Antibody Fv substitutions against a DUF433 domain-containing protein

The starting design is an antibody Fv modelled against a DUF433 domain-containing protein from the Bacteroidota/Chlorobiota group. Every structure described here, and every gain, loss or tie, is computed rather than measured. Residues are numbered sequentially along each chain.

Target: MNYGAINIDYETMGGTPVFTGTRVPIQTLFDYIEGGDDLNEFLDDYPTVLKEVAIQVLEMAKKTLTNEKMLYENFAG

Starting design: VH: QVQLVQSGAEVKKPGASVKVSCKASGYTFTDFDIHWVRQAPGQGLEWMGYIRPKSGRTKYNEKFRGKATMTSDTSASTAYMELSSLRSDDTAVYYCARQDPERMVMDYWGQGTTVTVSS VL: DIVMTQSPSTLSASVGDRVTITCKASQDINFMLAWYQQKPGKAPKLLISDISSLQSGVPSRFSGSGSGTEFTLTISSLQPDDFATYFCQQYRPPPSTFGQGTKLEIK

Backbone model:
């Protein structure tokens, strides 16, 4: 399944969401940010991830988290 | 045909430094990262950090920051790791290994360099 | 740091045996788990990447499985050449970490 910047391949990577065209998990970007590193540190360590694709993933997360309906449906109590 | 050949064994006294070399052949040196891994006597493997020869970028395991300095010479297809202020607990085998940036695994390893620190 | 714990530390087995070595991660590492074989005086050799992908030239009697935090390396029919020490490695977040190793010995 391909969601633009995110790809899911159940046969080779156990269904882990990865950046399209790579084997880098989406989770790894957030590991870096949560660990106090910035986007450039992540991109430097994972050169197969294009900056534009990483920004698209951040925009997808931003759209979800700044939408009241999505927050209610997914995180309310 | 991919090969990483490391410099020979070293015996050093506490307080000295040592520089280990890792010469690559059989592939385009600048297309892969070089990682350094140590193995203390009778112990497991410990990741020390990497260098990207193309840009000179390094990343260190925080445990070895200030102890290890990684450099490379692209014209010689050789990576280096210098250990400073040696102590007896720096006695170990030090490996270089090449990392495929797409798969992110260490697919080829050097033969290892034994560094012995004793008074 | 992610701690990788292998079991058992030492395993005694005979030629022809089926052998299973386990590796447990202290956190979810997705699919980013490799297995290495190391013989005395030699560098580690990559056997398996991404949990179950065999490296070229590795015999098909080796297999890997698992997910998330628990992983296994299986040798379906042990050969004399397989007596060695085996390490798992996670490569999801830095620093990359290895299990402490499992020594596979002749019974």
């Amino acid at each position: 399944m391909n969601y633009g910047a995110i790809n899911i391949d159940y046969e080779t990577m156990g269904g882990t969401p990865v950046f399209t065209g790579t084997r880098v998990p989406i989770q790894t970007l957030f590991d870096y940010i949560e660990g106090g590193d910035d986007l450039n540190e992540f991109l430097d360590d994972y050169p197969t991830v294009l900056k534009e694709v990483a920004i698209q993933v951040l925009e997808m997360a931003k759209k979800t988290l700044t939408n009241e309906k999505m927050l209610y449906e997914n995180f309310a109590g | 045909q991919v090969q990483l050949v490391q410099s020979g064994a070293e015996v050093k006294k506490p307080g000295a430094s040592v520089k280990v070399s890792c010469k690559a052949s059989g592939y385009t040196f600048t297309d892969f990262d070089i990682h350094w891994v140590r193995q203390a006597p009778g112990q497991g493997l410990e990741w020390m950090g990497y260098i990207r020869p193309k840009s000179g970028r390094t990343k260190y395991n925080e445990k070895f920051r200030g102890k290890a300095t990684m450099t490379s010479d692209t014209s010689a297809s050789t990576a280096y790791m210098e250990l400073s202020s040696l102590r007896s607990d720096d006695t170990a085998v030090y490996y270089c290994a090449r990392q495929d940036p797409e798969r992110m695994v260490m697919d080829y390893w050097g033969q290892g360099t034994t560094v012995t620190v004793s008074s | 740091d992610i701690v990788m714990t292998q079991s058992p530390s030492t395993l005694s087995a005979s030629v022809g045996d089926r052998v299973t070595i386990t590796c447990k991660a202290s956190q979810d590492i997705n699919f980013m788990l490799a297995w290495y074989q190391q013989k005395p005086g030699k560098a580690p050799k990559l056997l398996i990447s991404d949990i179950s992908s065999l490296q070229s030239g590795v015999p098909s009697r080796f297999s890997g499985s698992g997910s998330g935090t628990e992983f296994t390396l299986t040798i379906s029919s042990l050969q004399p050449d397989d007596f060695a020490t085996y390490f798992c490695q996670q490569y999801r977040p830095p620093p990359s970490t290895f299990g402490q190793g499992t020594k596979l010995e002749i019974k």

CDR-H2 faces an acidic helix on the target: heavy-chain Y50, R52, R57 and K59 gather around target E41, D44 and D45. Heavy-chain M104, in CDR-H3, rests against target R23, V24 and Y46. Light-chain N30, F31 and M32 cover target loop residues M13, T16, R23 and P25, and light-chain D50 pairs with R23. Light-chain R92 and P94 meet another target helix, which carries Q27, D31 and Y32. Each round compares a substitution with the reference, meaning the best design so far.

Round 1 is light-chain R92Y, in CDR-L3. The arginine lies against target Q27 and hydrogen-bonds to it, forms a salt bridge with D31, and makes a backbone hydrogen bond to Y46. On a quick pass, R92Y seems to hurt predicted binding. The variant has no reliable pose, so its contacts are unknown. In this setting, tyrosine may not make up for the lost polar contacts.

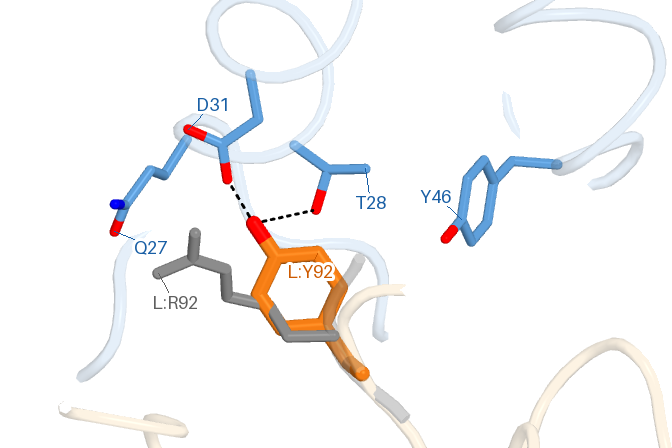
Light-chain R92Y beside target Q27, T28, D31 and Y46, with the old side chain gray, the new one orange and target residues blue. The close-ups each come from a single predicted structure, whose polar contacts are dashed; a bond that most other predictions lack is treated as absent in the text.

Round 2 is heavy-chain R52Q. This CDR-H2 arginine hydrogen-bonds to the backbone of target D44 and leans on P47. R52Q appears to impair modelled binding severely. The model cannot place the variant with confidence. Glutamine is shorter and neutral, so it probably gives up both reach and attraction to the acidic helix.

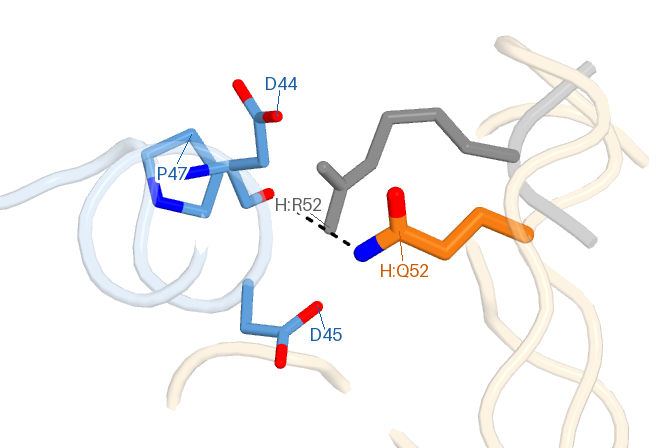
Heavy-chain R52Q with target D44, D45 and P47.

Round 3 is light-chain P94E, replacing a CDR-L3 proline that sits against target Y32. In the P94E variant, the computed interaction is greatly weakened. No dependable pose emerges. Glutamate may loosen the loop while putting a charge where a nonpolar ring meets the tyrosine.

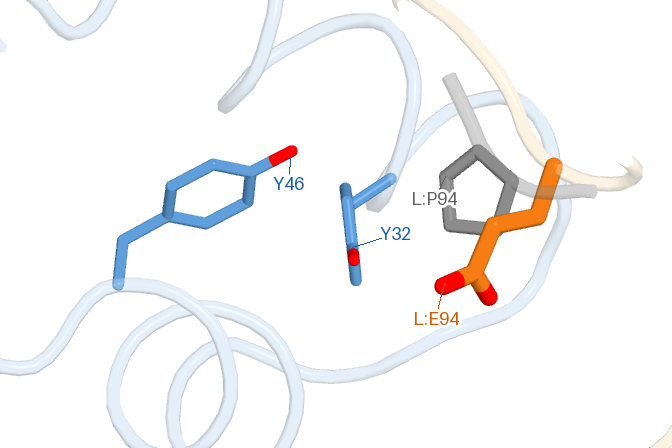
Light-chain P94E with target Y32 and Y46.

Round 4 is heavy-chain R52Y, again replacing the arginine that touches target P47 and the D44 backbone. Compared with the reference, R52Y produces looser predicted binding. Its placement is uncertain. The loss is smaller than with glutamine, perhaps because a ring can offer some packing, but neither replacement supplies a positive charge.

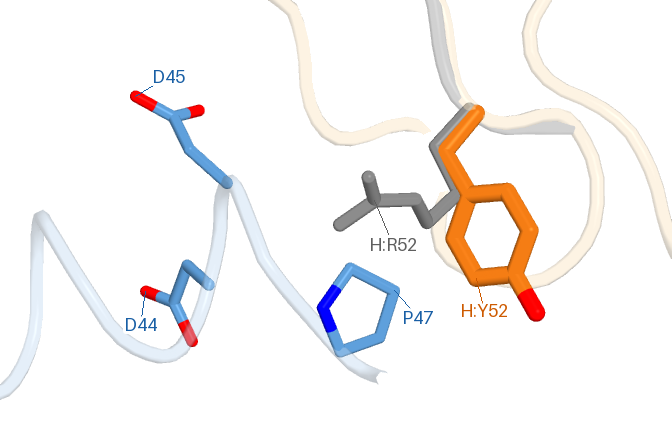
Heavy-chain R52Y, laid onto the earlier design's pose, with target D44, D45 and P47.

Round 5 is light-chain D50T, in CDR-L2, where the aspartate forms a salt bridge with target R23. The prediction places D50T far below the reference. There is no trustworthy pose to inspect, but a neutral threonine cannot balance the arginine's charge, which is the likely cost.

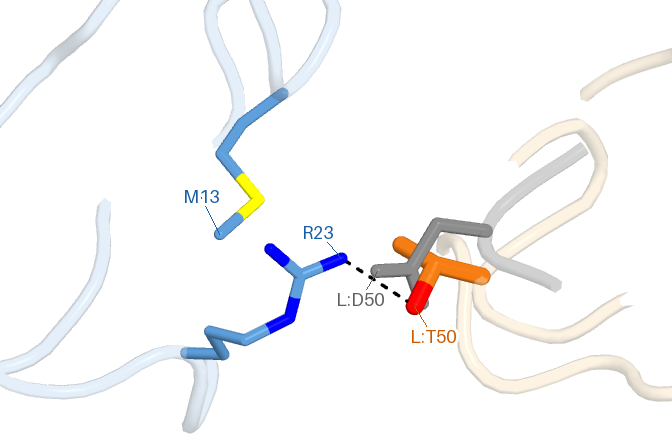
Light-chain D50T with target M13 and R23.

Round 6 is light-chain F31S. The CDR-L1 phenylalanine lies across target M13, T16 and R23. With F31S, the expected affinity falls sharply. The variant finds no convincing position on the target. A small polar serine presumably leaves bare the surface that the ring covers.

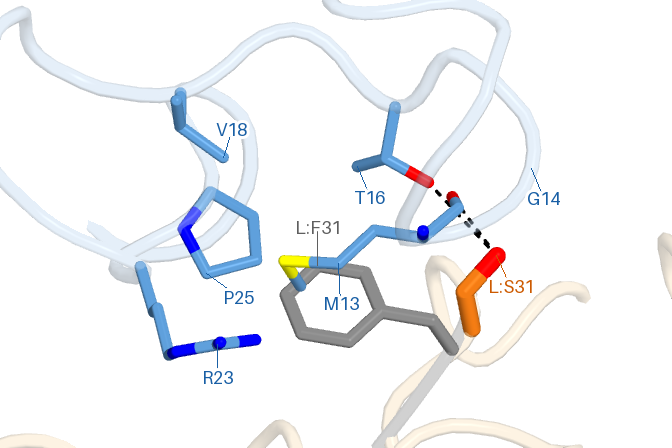
Light-chain F31S with target M13, T16, R23 and their neighbours.

Round 7 is heavy-chain R57K. This CDR-H2 arginine forms salt bridges with target E41, D44 and D45, and also presses against D44. At first look, R57K seems to hurt computed binding. The pose is unresolved. Since lysine keeps the charge, the result suggests that arginine's length and broad guanidinium group matter for spanning the clustered carboxylates.

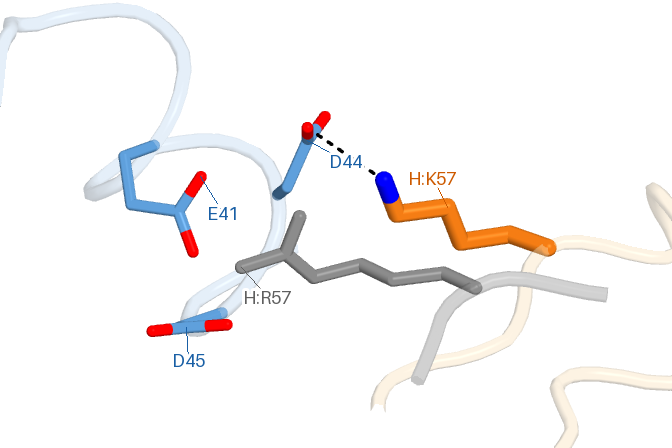
Heavy-chain R57K with target E41, D44 and D45.

Round 8 is light-chain F31A, returning to the ring over target M13, T16 and R23. F31A appears to impair predicted binding, and the starting design remains the reference. The model gives no firm placement. Alanine costs less than serine, possibly because it is nonpolar, but both results point to a need for bulk here.

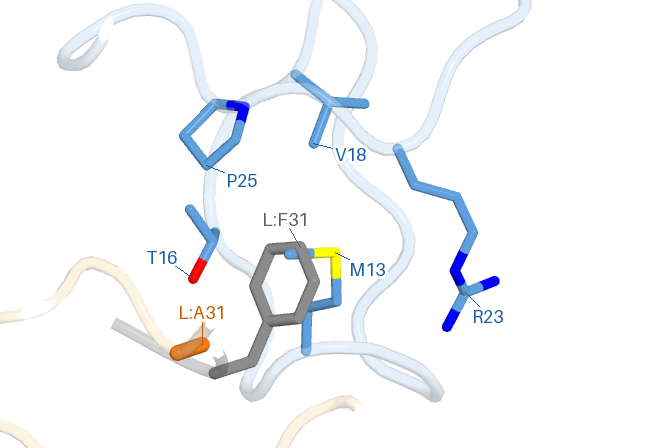
Light-chain F31A with target M13, T16, V18, R23 and P25.

Round 9 is light-chain R92K, at the arginine that engages target Q27, D31 and Y46. In the R92K variant, the modelled interaction is essentially preserved, and the reference is unchanged. Lysine keeps the Q27 hydrogen bond, the D31 salt bridge and the backbone bond to Y46, dropping only the packing against Q27. Either cation seems able to do this job.

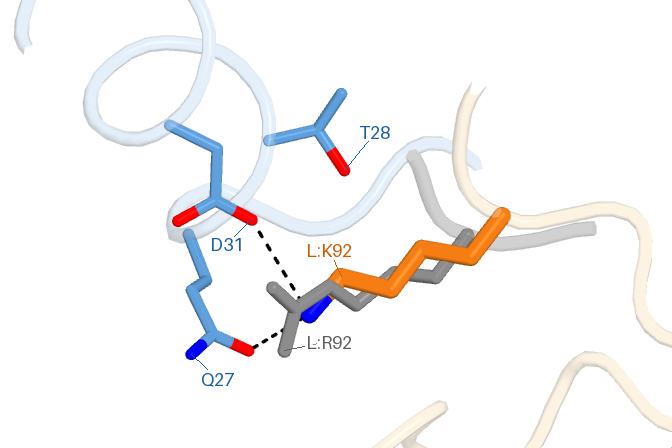
Light-chain R92K with target Q27, T28 and D31.

Round 10 is light-chain N30H. The CDR-L1 asparagine touches target T16 and hydrogen-bonds to Q27. Set against the reference, N30H produces tighter predicted binding and is carried forward. Histidine keeps those contacts and also reaches target P25, while light-chain R92 loses its hydrogen bond to Q27. The ring probably helps by adding packing surface while remaining able to hydrogen-bond.

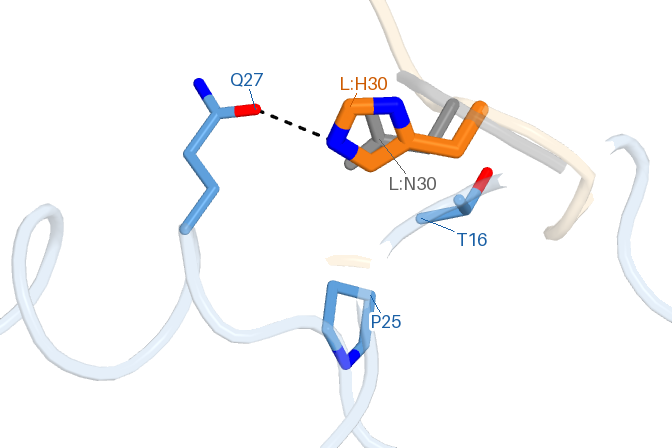
Light-chain N30H with target T16, P25 and Q27.

Round 11 is light-chain M32L, at a CDR-L1 methionine resting on target P25. The prediction puts M32L about level with the reference, so methionine stays. Leucine rests on the same proline, which suggests that either medium-sized hydrophobic side chain is enough.

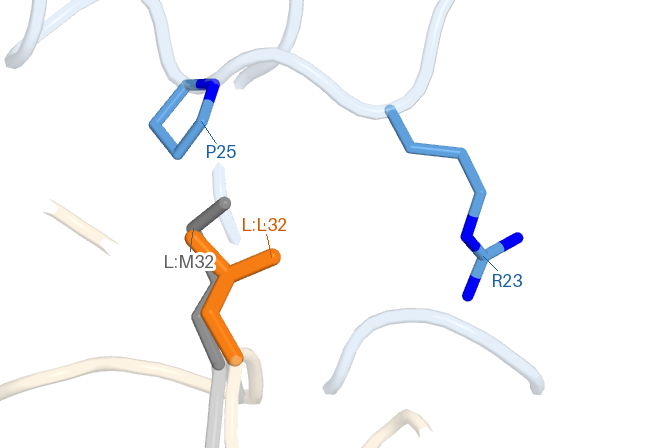
Light-chain M32L with target R23 and P25.

Round 12 is light-chain P93L. This CDR-L3 proline only grazes target Y46. With P93L, the computed affinity rises, and the reference becomes light-chain N30H+P93L. Leucine lies against target D31 and Y32. The gain plausibly comes from extending a lightly used position onto the helix, though removing proline may also let the loop adjust.

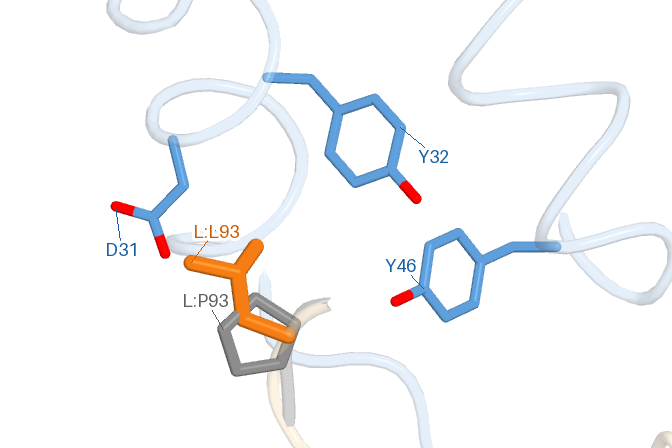
Light-chain P93L with target D31, Y32 and Y46.

Round 13 applies light-chain R92Y to this reference, in which the arginine holds the salt bridge with target D31 and the backbone bond to Y46. A quick pass suggests that R92Y helps predicted binding, and it joins the reference. Tyrosine packs against target P25 and T28, hydrogen-bonds to D31 and keeps the backbone bond.

The same substitution ranks lower in round 1, so its effect depends on its neighbours. With histidine at light-chain 30, the arginine has already lost its Q27 bond and may be cheaper to replace. Leucine at light-chain 93 may also help position the ring. No variant separates these explanations.

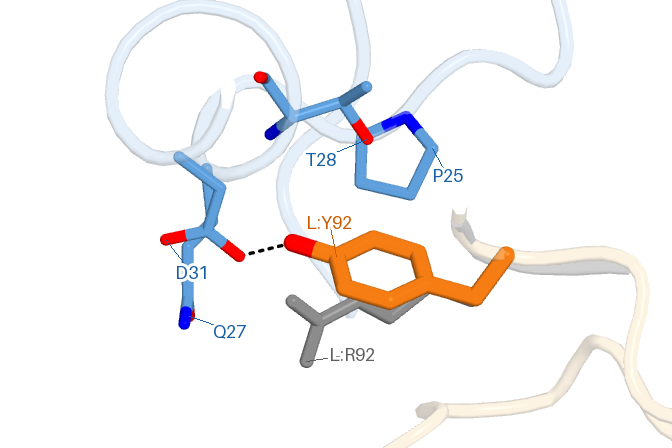
Light-chain R92Y with target P25, Q27, T28 and D31.

Round 14 is heavy-chain K54E, at a CDR-H2 lysine with no consistent target contact. K54E appears to have little effect on modelled binding and is not kept. Glutamate makes no lasting contact either. The position is probably too far from the acidic helix for a charge reversal to matter.

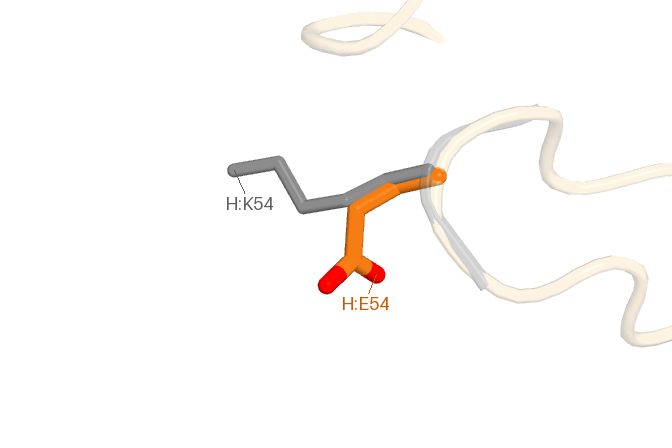
Heavy-chain K54E, with no target residue close enough to draw.

Round 15 is light-chain H30F. In the current reference, the histidine touches target T16 and hydrogen-bonds to Q27. In the H30F variant, the predicted interaction is roughly preserved, and histidine stays. Phenylalanine lies against both T16 and Q27, so ring packing apparently can stand in for the hydrogen bond.

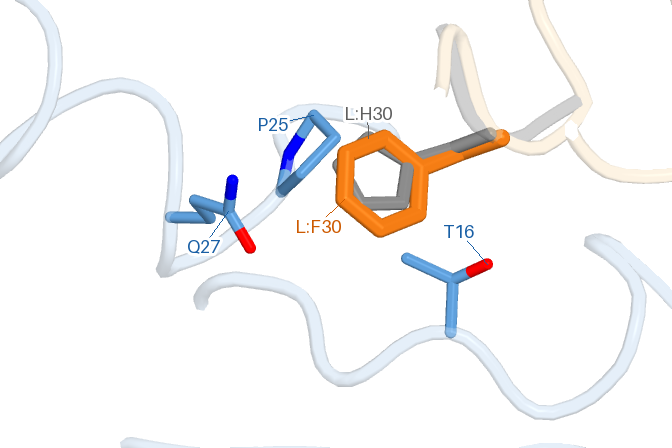
Light-chain H30F with target T16, P25 and Q27.

Round 16 is heavy-chain Y50F, at the CDR-H2 tyrosine that hydrogen-bonds to target D45. Relative to the reference, Y50F gives looser computed binding. Phenylalanine only brushes D45. Because the residues differ by just the hydroxyl, the lost hydrogen bond is the likely cause.

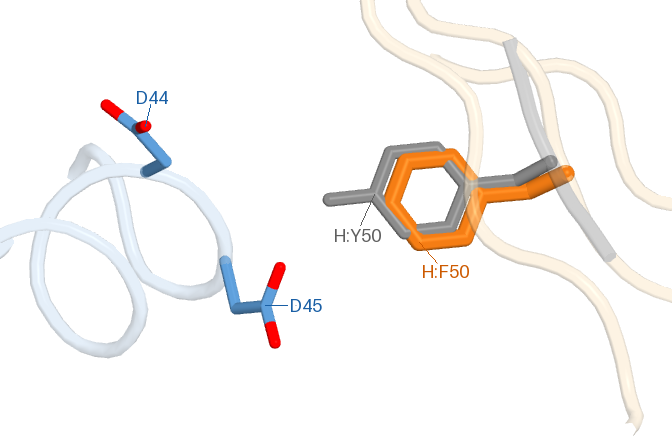
Heavy-chain Y50F with target D44 and D45.

Round 17 is light-chain Y92E. The tyrosine sits against target P25 and T28 and bonds to D31 and, by a backbone contact, Y46. The prediction places Y92E below the reference. Glutamate keeps the backbone bond and both touches and hydrogen-bonds to T28, but it brings a negative charge close to D31. Light-chain H30 gains packing with target Q27, and light-chain F31 with target V18 and P25. Repulsion and the loss of the ring seem to outweigh these additions.

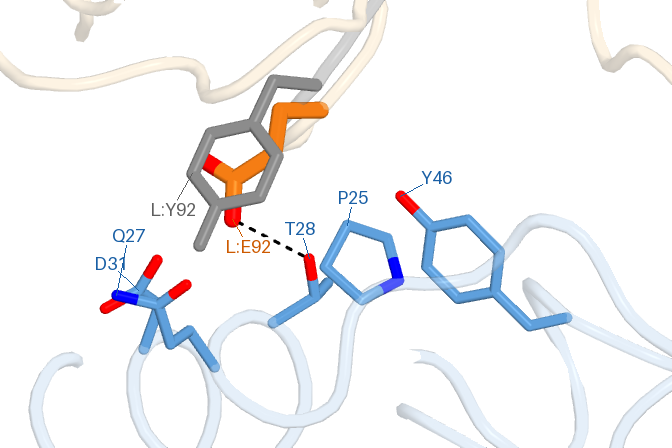
Light-chain Y92E with target P25, Q27, T28, D31 and Y46.

Round 18 is heavy-chain R57T, at the arginine bridging target E41, D44 and D45. With R57T, the expected affinity falls steeply. Threonine makes only glancing contact with D44, and the salt bridges from this position are gone. Lysine's milder loss, although on an earlier reference, fits the idea that both charge and reach count.

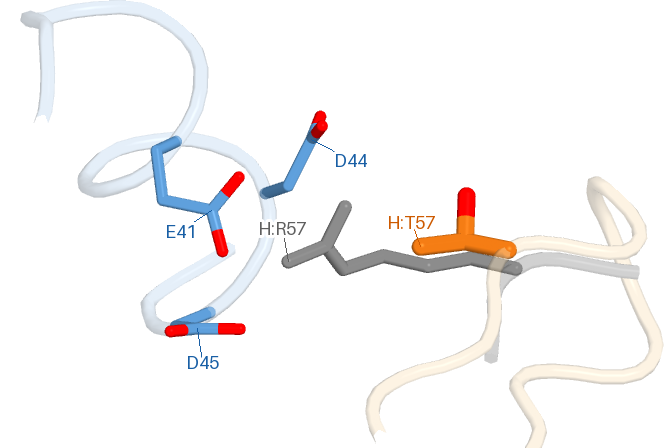
Heavy-chain R57T with target E41, D44 and D45.

The best design overall is light-chain N30H+R92Y+P93L, with the heavy chain unchanged. Its predicted binding is far better than that of the starting design, and its interface is modelled with moderate confidence.

Final design: VH: QVQLVQSGAEVKKPGASVKVSCKASGYTFTDFDIHWVRQAPGQGLEWMGYIRPKSGRTKYNEKFRGKATMTSDTSASTAYMELSSLRSDDTAVYYCARQDPERMVMDYWGQGTTVTVSS VL: DIVMTQSPSTLSASVGDRVTITCKASQDIHFMLAWYQQKPGKAPKLLISDISSLQSGVPSRFSGSGSGTEFTLTISSLQPDDFATYFCQQYYLPPSTFGQGTKLEIK

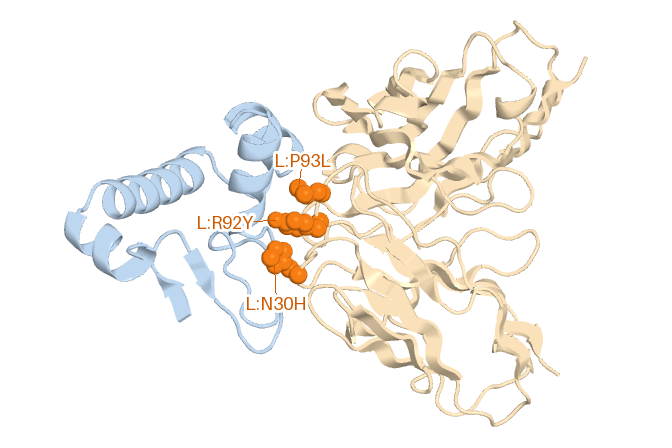
The whole final complex, with the target pale blue, the binder pale orange and the side chains that differ from the start as orange spheres.

On the heavy chain, the predictions favor positive charges and hydrogen-bond donors facing target E41, D44 and D45. That means arginine at heavy-chain 52 and 57, with even lysine falling short at 57, and a tyrosine hydroxyl at heavy-chain 50. Heavy-chain K59 and M104 also contact the target, but no substitution tests them. Heavy-chain 54, which makes no steady contact, tolerates either charge.

On the light chain, they favor an acid at 50 opposite target R23, and broad packing over the target loop and the helix beside it. The preferred side chains are a histidine or phenylalanine ring at light-chain 30, phenylalanine at 31, methionine or leucine at 32, leucine at 93 and proline at 94. Light-chain 92 does best with a partner for target D31: arginine or lysine in the starting background, and tyrosine once light-chain H30 and L93 are present.

The predictions argue against shortening or neutralizing the heavy-chain arginines at 52 and 57, removing the hydroxyl at heavy-chain 50, shrinking light-chain 31, neutralizing light-chain 50, and placing glutamate at light-chain 92 or 94. They also favor retesting a rejected substitution after the residues around it change.